Student: How does a nanobody grip a site where greasy helical side chains lie among histidines, amides and charged groups? Here the target is the protein component of ribonuclease P from Bacteroidales.

Target sequence: MADARPHSLPKSERLCSRKALQRLFTGSRRSVSVFPIRAVFAGSEKPGIRILVSVGKRHFKRAVRRNRVKRQLREAYRLNKQILRDWEGGLDIAFLWNTAEILPTRAVMLKMQHLLHRIHESASPAK

Starting nanobody, numbered sequentially along the chain: EVQLVESGGGLVQPGGSLRLSCVGSGRIDSLLFMGWYRQAPGQEPEFLARIFSSGSTYYADSVKGRFTISRDLAKSTVYLQMDYLKPEDTAVYYCNALELGYTNIAWGQGTQVTVSS

A model of the two together, with the target as the first chain:
């Protein structure tokens, strides 16, 4: 019964369209947080779910540290994205890291799991 | 990992109703969600309904208005009430859940629903 590739993150699921990025950061959007991850998201005319991760220089001056956190965020998303499997229509999500600490990988995974749950719940018509 | 057992499937005439049950092995309000899928022979699995830990629900457009997901926390059970059944609802119905801290969805073994024309 399970999805053939429940944990993959192919290129088509990476948010890279300039129009989509502008809508997400300058237009109507929603936001939820499970510290230290903030998600900013908006519906998209393009079907499917696309994500990006962002780790700012104000938190980590060294690129190696920022890239480590970005990898943690992408991995956490890949492992939990089936939470959004039944989402109908298009969705663009940016995950923003909001601490100067590097957390254990399992902690990032659990925070992402809660965050994706809240994203899906916030879009549910039933309350 | 949570264990799930479905029941309530069977043969029903078009226009009839069935209620499926899915019993979980622990407290179901500690799961992130539970839900229902179905699969007919030669078809891809189809999402039907999901109930979140908060009690909020979500339905596929194809079954909205005919199917209702609900739960009884004291019995650790999630239900799928199916009304106005059609022959195209014939399928194996699966319960699923995601437990906090796990990365794979748990699935039950399935229960057959047959709507005779």
């Amino acid at each position: 019964m399970a999805d053939a590739r429940p944990h993959s993150l192919p290129k088509s699921e990476r948010l890279c369209s300039r129009k989509a990025l502008q809508r997400l950061f300058t237009g109507s959007r929603r936001s939820v947080s499970v510290f230290p991850i903030r998600a900013v998201f908006a519906g998209s005319e393009k079907p499917g779910i696309r994500i990006l991760v962002s780790v700012g220089k104000r938190h980590f001056k060294r690129a190696v540290r920022r890239n480590r956190v970005k990898r943690q965020l992408r991995e956490a998303y890949r492992l939990n994205k089936q939470i959004l499997r039944d989402w109908e229509g298009g969705l663009d999500i940016a995950f923003l890291w909001n601490t100067a600490e590097i957390l254990p990988t399992r902690a990032v995974m659990l925070k992402m799991q809660h965050l994706l749950h809240r994203i899906h719940e916030s879009a549910s018509p039933a309350k | 990992e949570v264990q799930l057992v479905e029941s309530g499937g069977g043969l029903v005439q078009p226009g009839g109703s069935l209620r499926l049950s899915c019993v979980g092995s622990g407290r179901i309000d500690s799961l992130l969600f539970m839900g229902w899928y179905r699969q007919a022979p030669g078809q891809e699995p189809e999402f039907l309904a999901r109930i979140f830990s908060s009690g909020s629900t979500y339905y596929a457009d194809s079954v909205k208005g005919r199917f209702t997901i609900s739960r009884d926390l004291a019995k650790s059970t999630v239900y799928l009430q199916m009304d106005y059944l059609k022959p195209e609802d014939t399928a194996v119905y699966y319960c699923n859940a995601l437990e906090l801290g796990y990365t794979n969805i748990a699935w039950g073994q399935g229960t057959q629903v047959t709507v005779s024309s």

Tutor: It has to cover the nonpolar surface while finding partners for the polar groups it buries. All the structures and changes in binding we discuss are computed, not measured.

Student: The first trial mutates the binder's Leu32 to Asn, in CDR1. What happens?

Tutor: It is predicted to bind worse. Leu32 rests against the target's Gln113 and His117, and its backbone hydrogen-bonds to His117. Asn gives no reliable pose, so I can only infer that this small polar group replaces leucine's packing poorly.

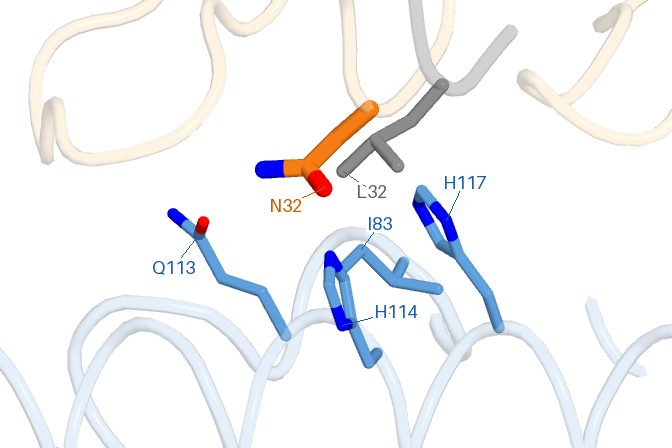
Leu32 to Asn near the target's Gln113 and His117, with the old side chain gray, the new one orange and target residues blue. Each close-up shows one of several predicted models, with close polar atoms joined by dashes; the description keeps to bonds found in a majority of the models.

Student: What about Phe52 to Ala, in CDR2?

Tutor: Predicted binding is essentially unchanged. The ring lies against the target's His117 and His120, while Ala reaches only His117. The binder's Phe33 gains contact with His117, and its Ser54 loses a hydrogen bond to the target's Glu121. The ring seems dispensable, but the starting design remains the running best.

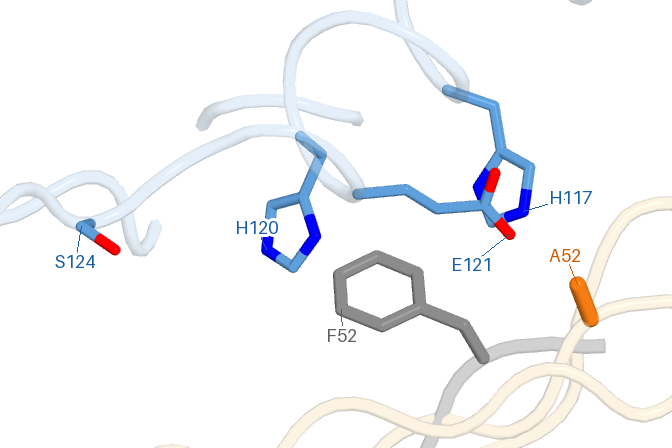
Phe52 to Ala beside the target's His117, His120 and Glu121.

Student: And Tyr58 to Val, also in CDR2?

Tutor: That is a poorer predicted binder. Tyrosine covers the target's His120 and Pro125. The variant cannot be placed with confidence, but valine is probably too short to span them.

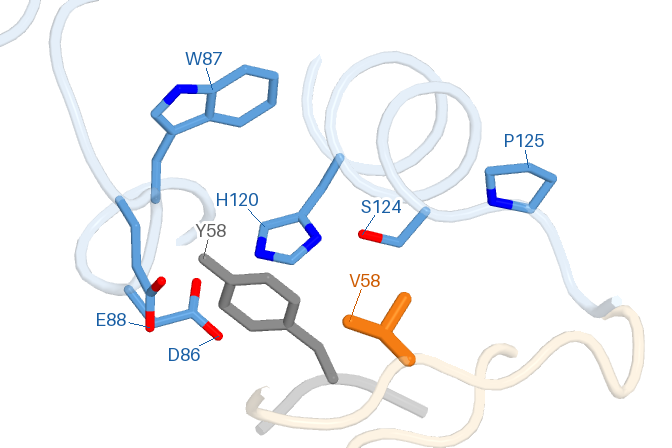
Tyr58 to Val near the target's His120 and Pro125.

Student: How does Leu98 to Val fare, in CDR3?

Tutor: It is predicted to destabilize the complex. Leu98 makes hydrophobic contact with the target's Ile83. Valine's pose is uncertain, though its shorter reach could weaken that contact.

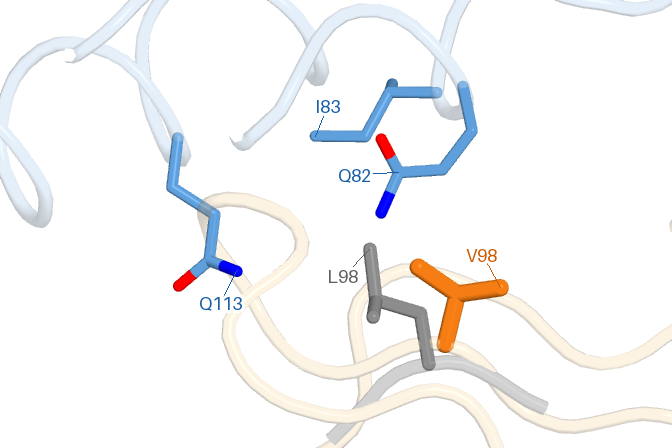
Leu98 to Val, laid onto the earlier pose, near the target's Ile83.

Student: Next is Ser56 to Asn, in CDR2.

Tutor: Predicted binding stays about level. Serine sits against the target's Glu121, and Asn hydrogen-bonds to it. Contacts also appear elsewhere, with the target's Arg106, Met109 and Ser124, yet bring no clear benefit. An exposed hydrogen bond may do little more than replace one to water. Ser stays.

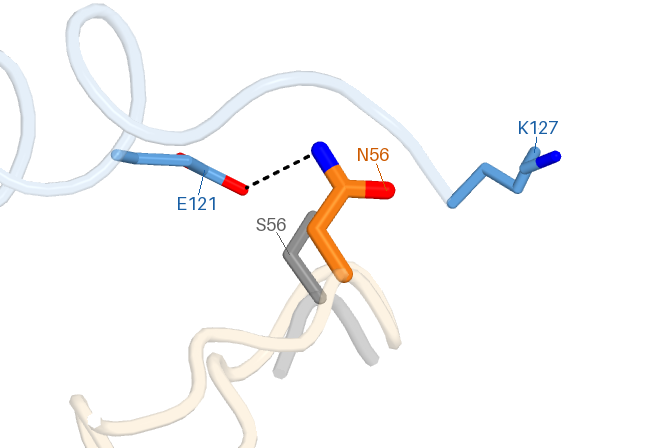
Ser56 to Asn beside the target's Glu121.

Student: What does Leu98 to Tyr do?

Tutor: It is predicted to bind far better, and becomes the running best. Tyrosine keeps leucine's contact with the target's Ile83 and adds a hydrogen bond to Asn80. Its ring and hydroxyl plausibly suit a greasy patch with a polar rim. Other gains may contribute: the binder's Tyr37 and Trp107 engage the target's Met1, and Tyr58 meets the target's Ser124.

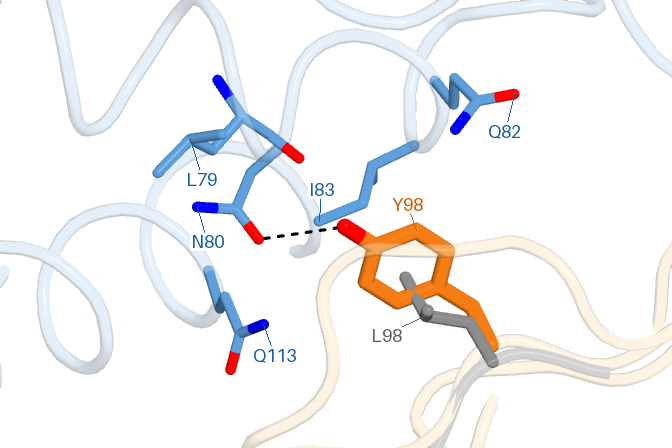
Leu98 to Tyr near the target's Asn80 and Ile83.

Student: With Tyr98 in place, what comes of Ser56 to Tyr?

Tutor: This is a much poorer predicted binder. In the running best, Ser56 both touches and hydrogen-bonds to the target's Glu121. No dependable pose emerges for Tyr. Since Asn is tolerated, the ring may simply be too bulky.

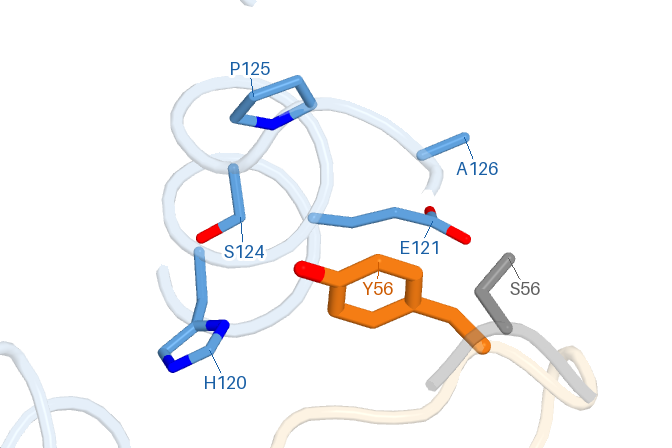
Ser56 to Tyr near the target's His120, Glu121 and Ser124.

Student: And Tyr98 to Lys?

Tutor: The mutation is predicted to destabilize the complex greatly. It removes the side chain joining the target's Asn80 and Ile83, and leaves the docking uncertain. Lysine is long, but probably brings an unpaired charge to a patch that prefers a broad, neutral surface.

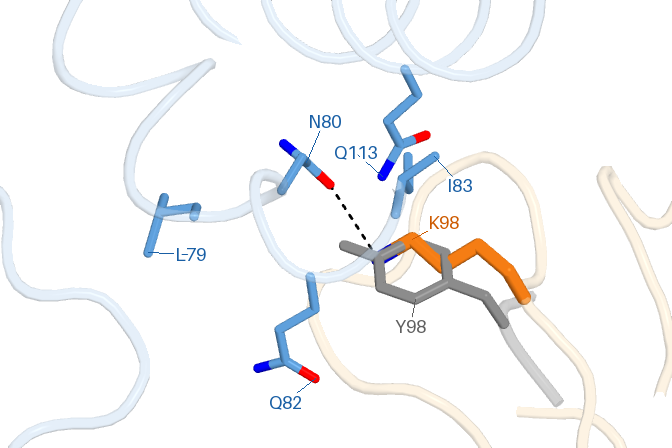
Tyr98 to Lys near the target's Asn80 and Ile83.

Student: Further along CDR3, what about Leu100 to His?

Tutor: It is predicted to bind much worse. Leu100 nestles against the target's Leu110, Gln113 and His114. Without a trustworthy pose the cause is unclear, but a polar ring may be a poor substitute beside that target leucine.

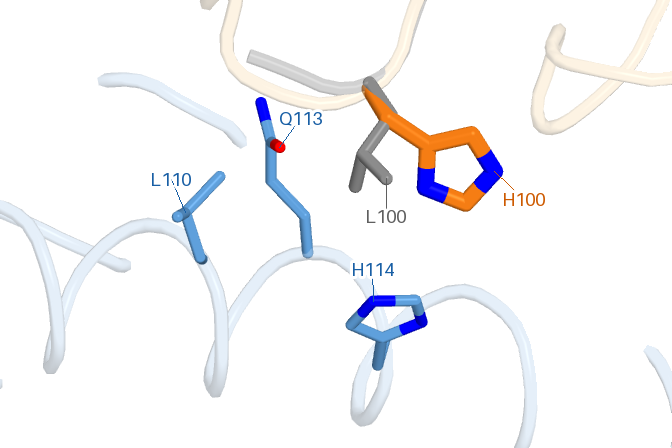
Leu100 to His, laid onto the earlier pose, near the target's Leu110, Gln113 and His114.

Student: And Leu100 to Ile?

Tutor: There is little change in predicted binding. Of leucine's partners, Ile keeps only the target's His114. The binder's Tyr58 also leaves the target's Pro125, and Trp107 loses its hydrogen bond to the backbone of the target's Met1. Aliphatic character may matter more here than exact shape. Leu is retained.

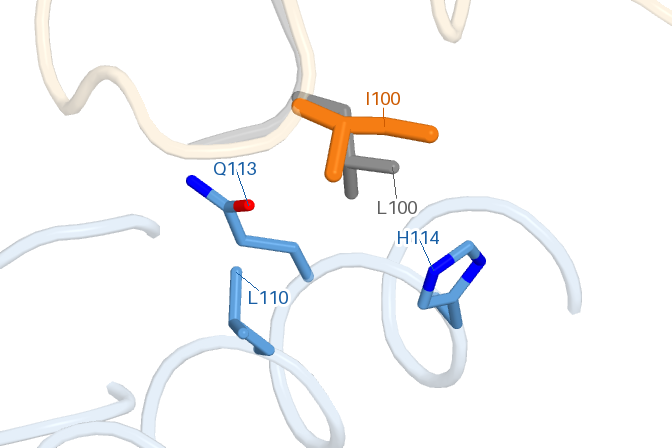
Leu100 to Ile near the target's Leu110, Gln113 and His114.

Student: What follows from Arg50 to Asp, in CDR2?

Tutor: The variant is a far poorer predicted binder. Arg50 forms a salt bridge with the target's Asp86, hydrogen-bonds to the Ile83 backbone and leans on His120. With Asp, the nanobody docks differently and pairs that residue with the target's Arg38. Presumably a short acid can neither make arginine's bonds nor sit comfortably facing the target's Asp86.

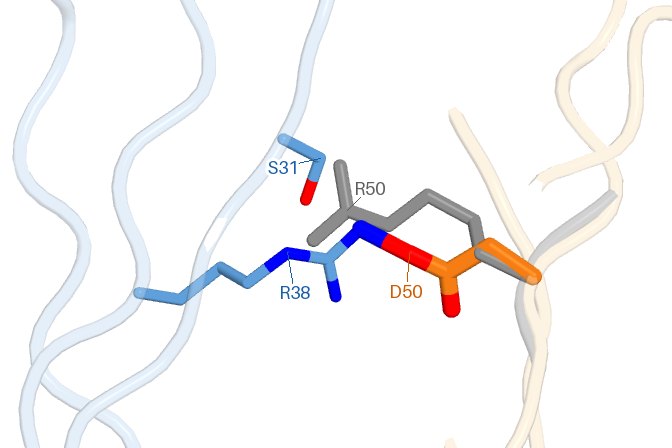
Arg50 to Asp, with the old binder laid onto the new pose, near the target's Ser31 and Arg38.

Student: How about Ile105 to Phe, in CDR3?

Tutor: That is predicted to stabilize the complex, and joins Tyr98 in the running best. Ile touches the target's Gln82, whereas Phe also reaches Arg85, perhaps because a flat ring lies well along such long polar side chains. The binder's Tyr37 gains a hydrogen bond to the target's Asp86, while its Tyr58 and Trp107 lose contact with the target's Pro125 and Arg85, respectively.

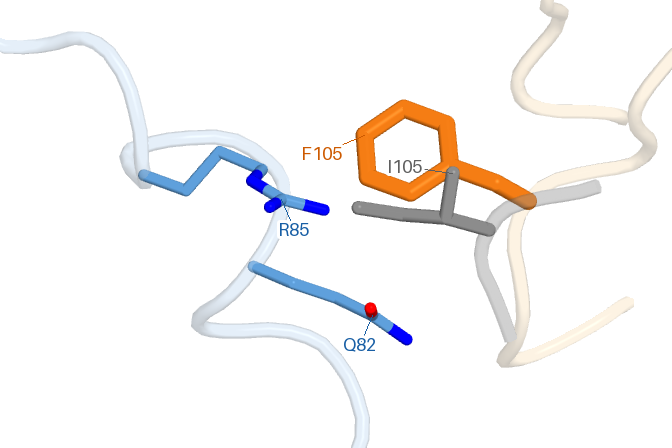
Ile105 to Phe beside the target's Gln82 and Arg85.

Student: What does Leu100 to Ile do on this background?

Tutor: Predicted binding again holds steady. Ile touches the target's His114 but gives up Leu110 and Gln113, apparently at little cost. The running best keeps Leu.

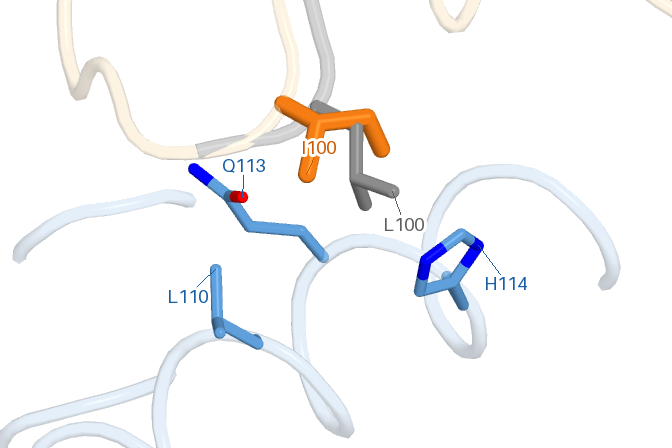
Leu100 to Ile in the Phe105 design, near the target's Leu110, Gln113 and His114.

Student: Back in CDR1, what of Leu32 to Val?

Tutor: It is predicted to bind far worse. Leucine lies on the target's Gln113 and His117, and valine yields no convincing arrangement. Taken with Asn, this suggests the position needs leucine's reach and shape as well as its hydrophobicity.

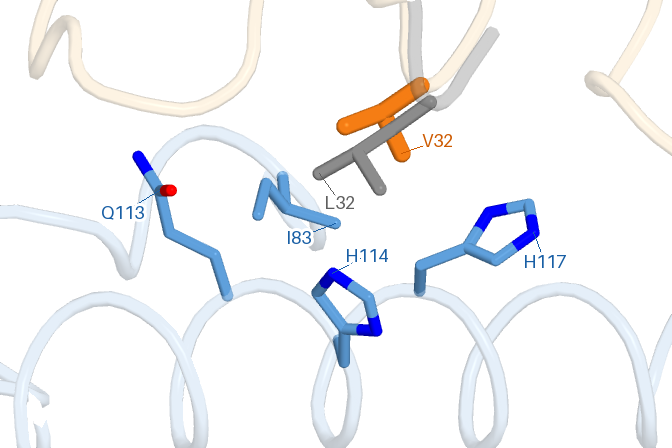
Leu32 to Val near the target's Gln113 and His117.

Student: And Phe52 to Gly?

Tutor: This is a better predicted binder, and becomes the running best. Phe contacts the target's His117, His120 and Glu121, while Gly only grazes His117. However, the binder's Phe33 now meets His117, and Arg50 hydrogen-bonds to both histidines, although Tyr37 loses its bond to the target's Asp86. Removing the ring may make room for those neighbors. Ala brings no such improvement, so either its methyl group or the different background may matter.

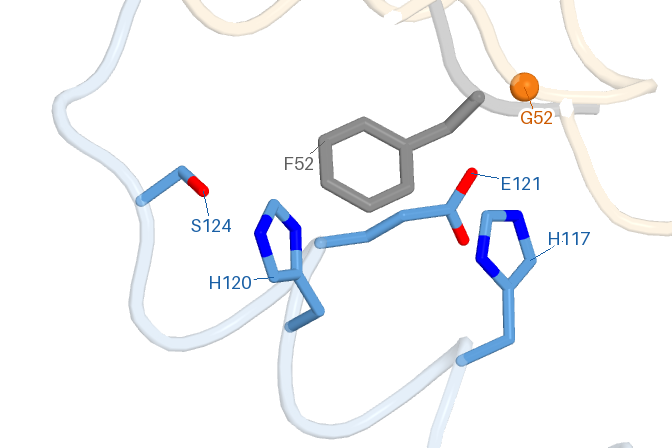
Phe52 to Gly near the target's His117, His120 and Glu121.

Student: Which design comes out best overall?

Tutor: The one combining Leu98 to Tyr, Ile105 to Phe and Phe52 to Gly. It is predicted to bind far better than the start, with a confidently modelled interface.

Its sequence is: EVQLVESGGGLVQPGGSLRLSCVGSGRIDSLLFMGWYRQAPGQEPEFLARIGSSGSTYYADSVKGRFTISRDLAKSTVYLQMDYLKPEDTAVYYCNAYELGYTNFAWGQGTQVTVSS

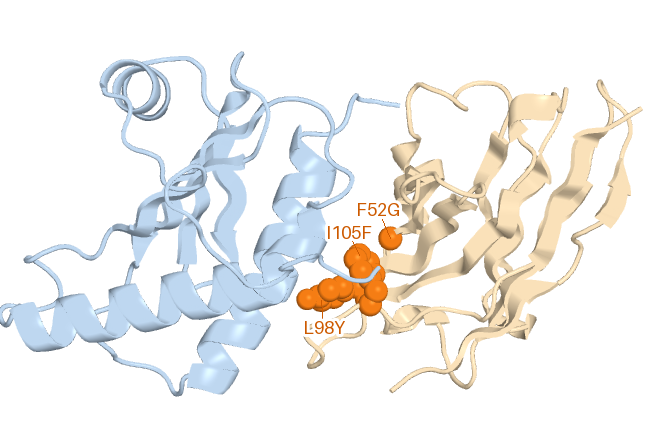
The whole final complex, with the target pale blue, the binder pale orange and side chains that differ from the start as orange spheres.

Student: So what does this target want from a binder?

Tutor: The predictions favor Tyr98 spanning the target's Ile83 and Asn80, and Arg50 pairing with the target's Asp86 and bonding to its nearby histidines. Along the target helix bearing Gln113 and His117, they favor leucine at binder position 32 and leucine or isoleucine at 100. Aromatic rings suit binder positions 58, over the target's His120, and 105, against its Gln82. Position 52 does best with glycine, and 56 with a small polar group facing the target's Glu121. They disfavor valine at 32, 58 or 98, Asn at 32, His at 100, Lys at 98, a bulky ring at 56 and an acid at 50.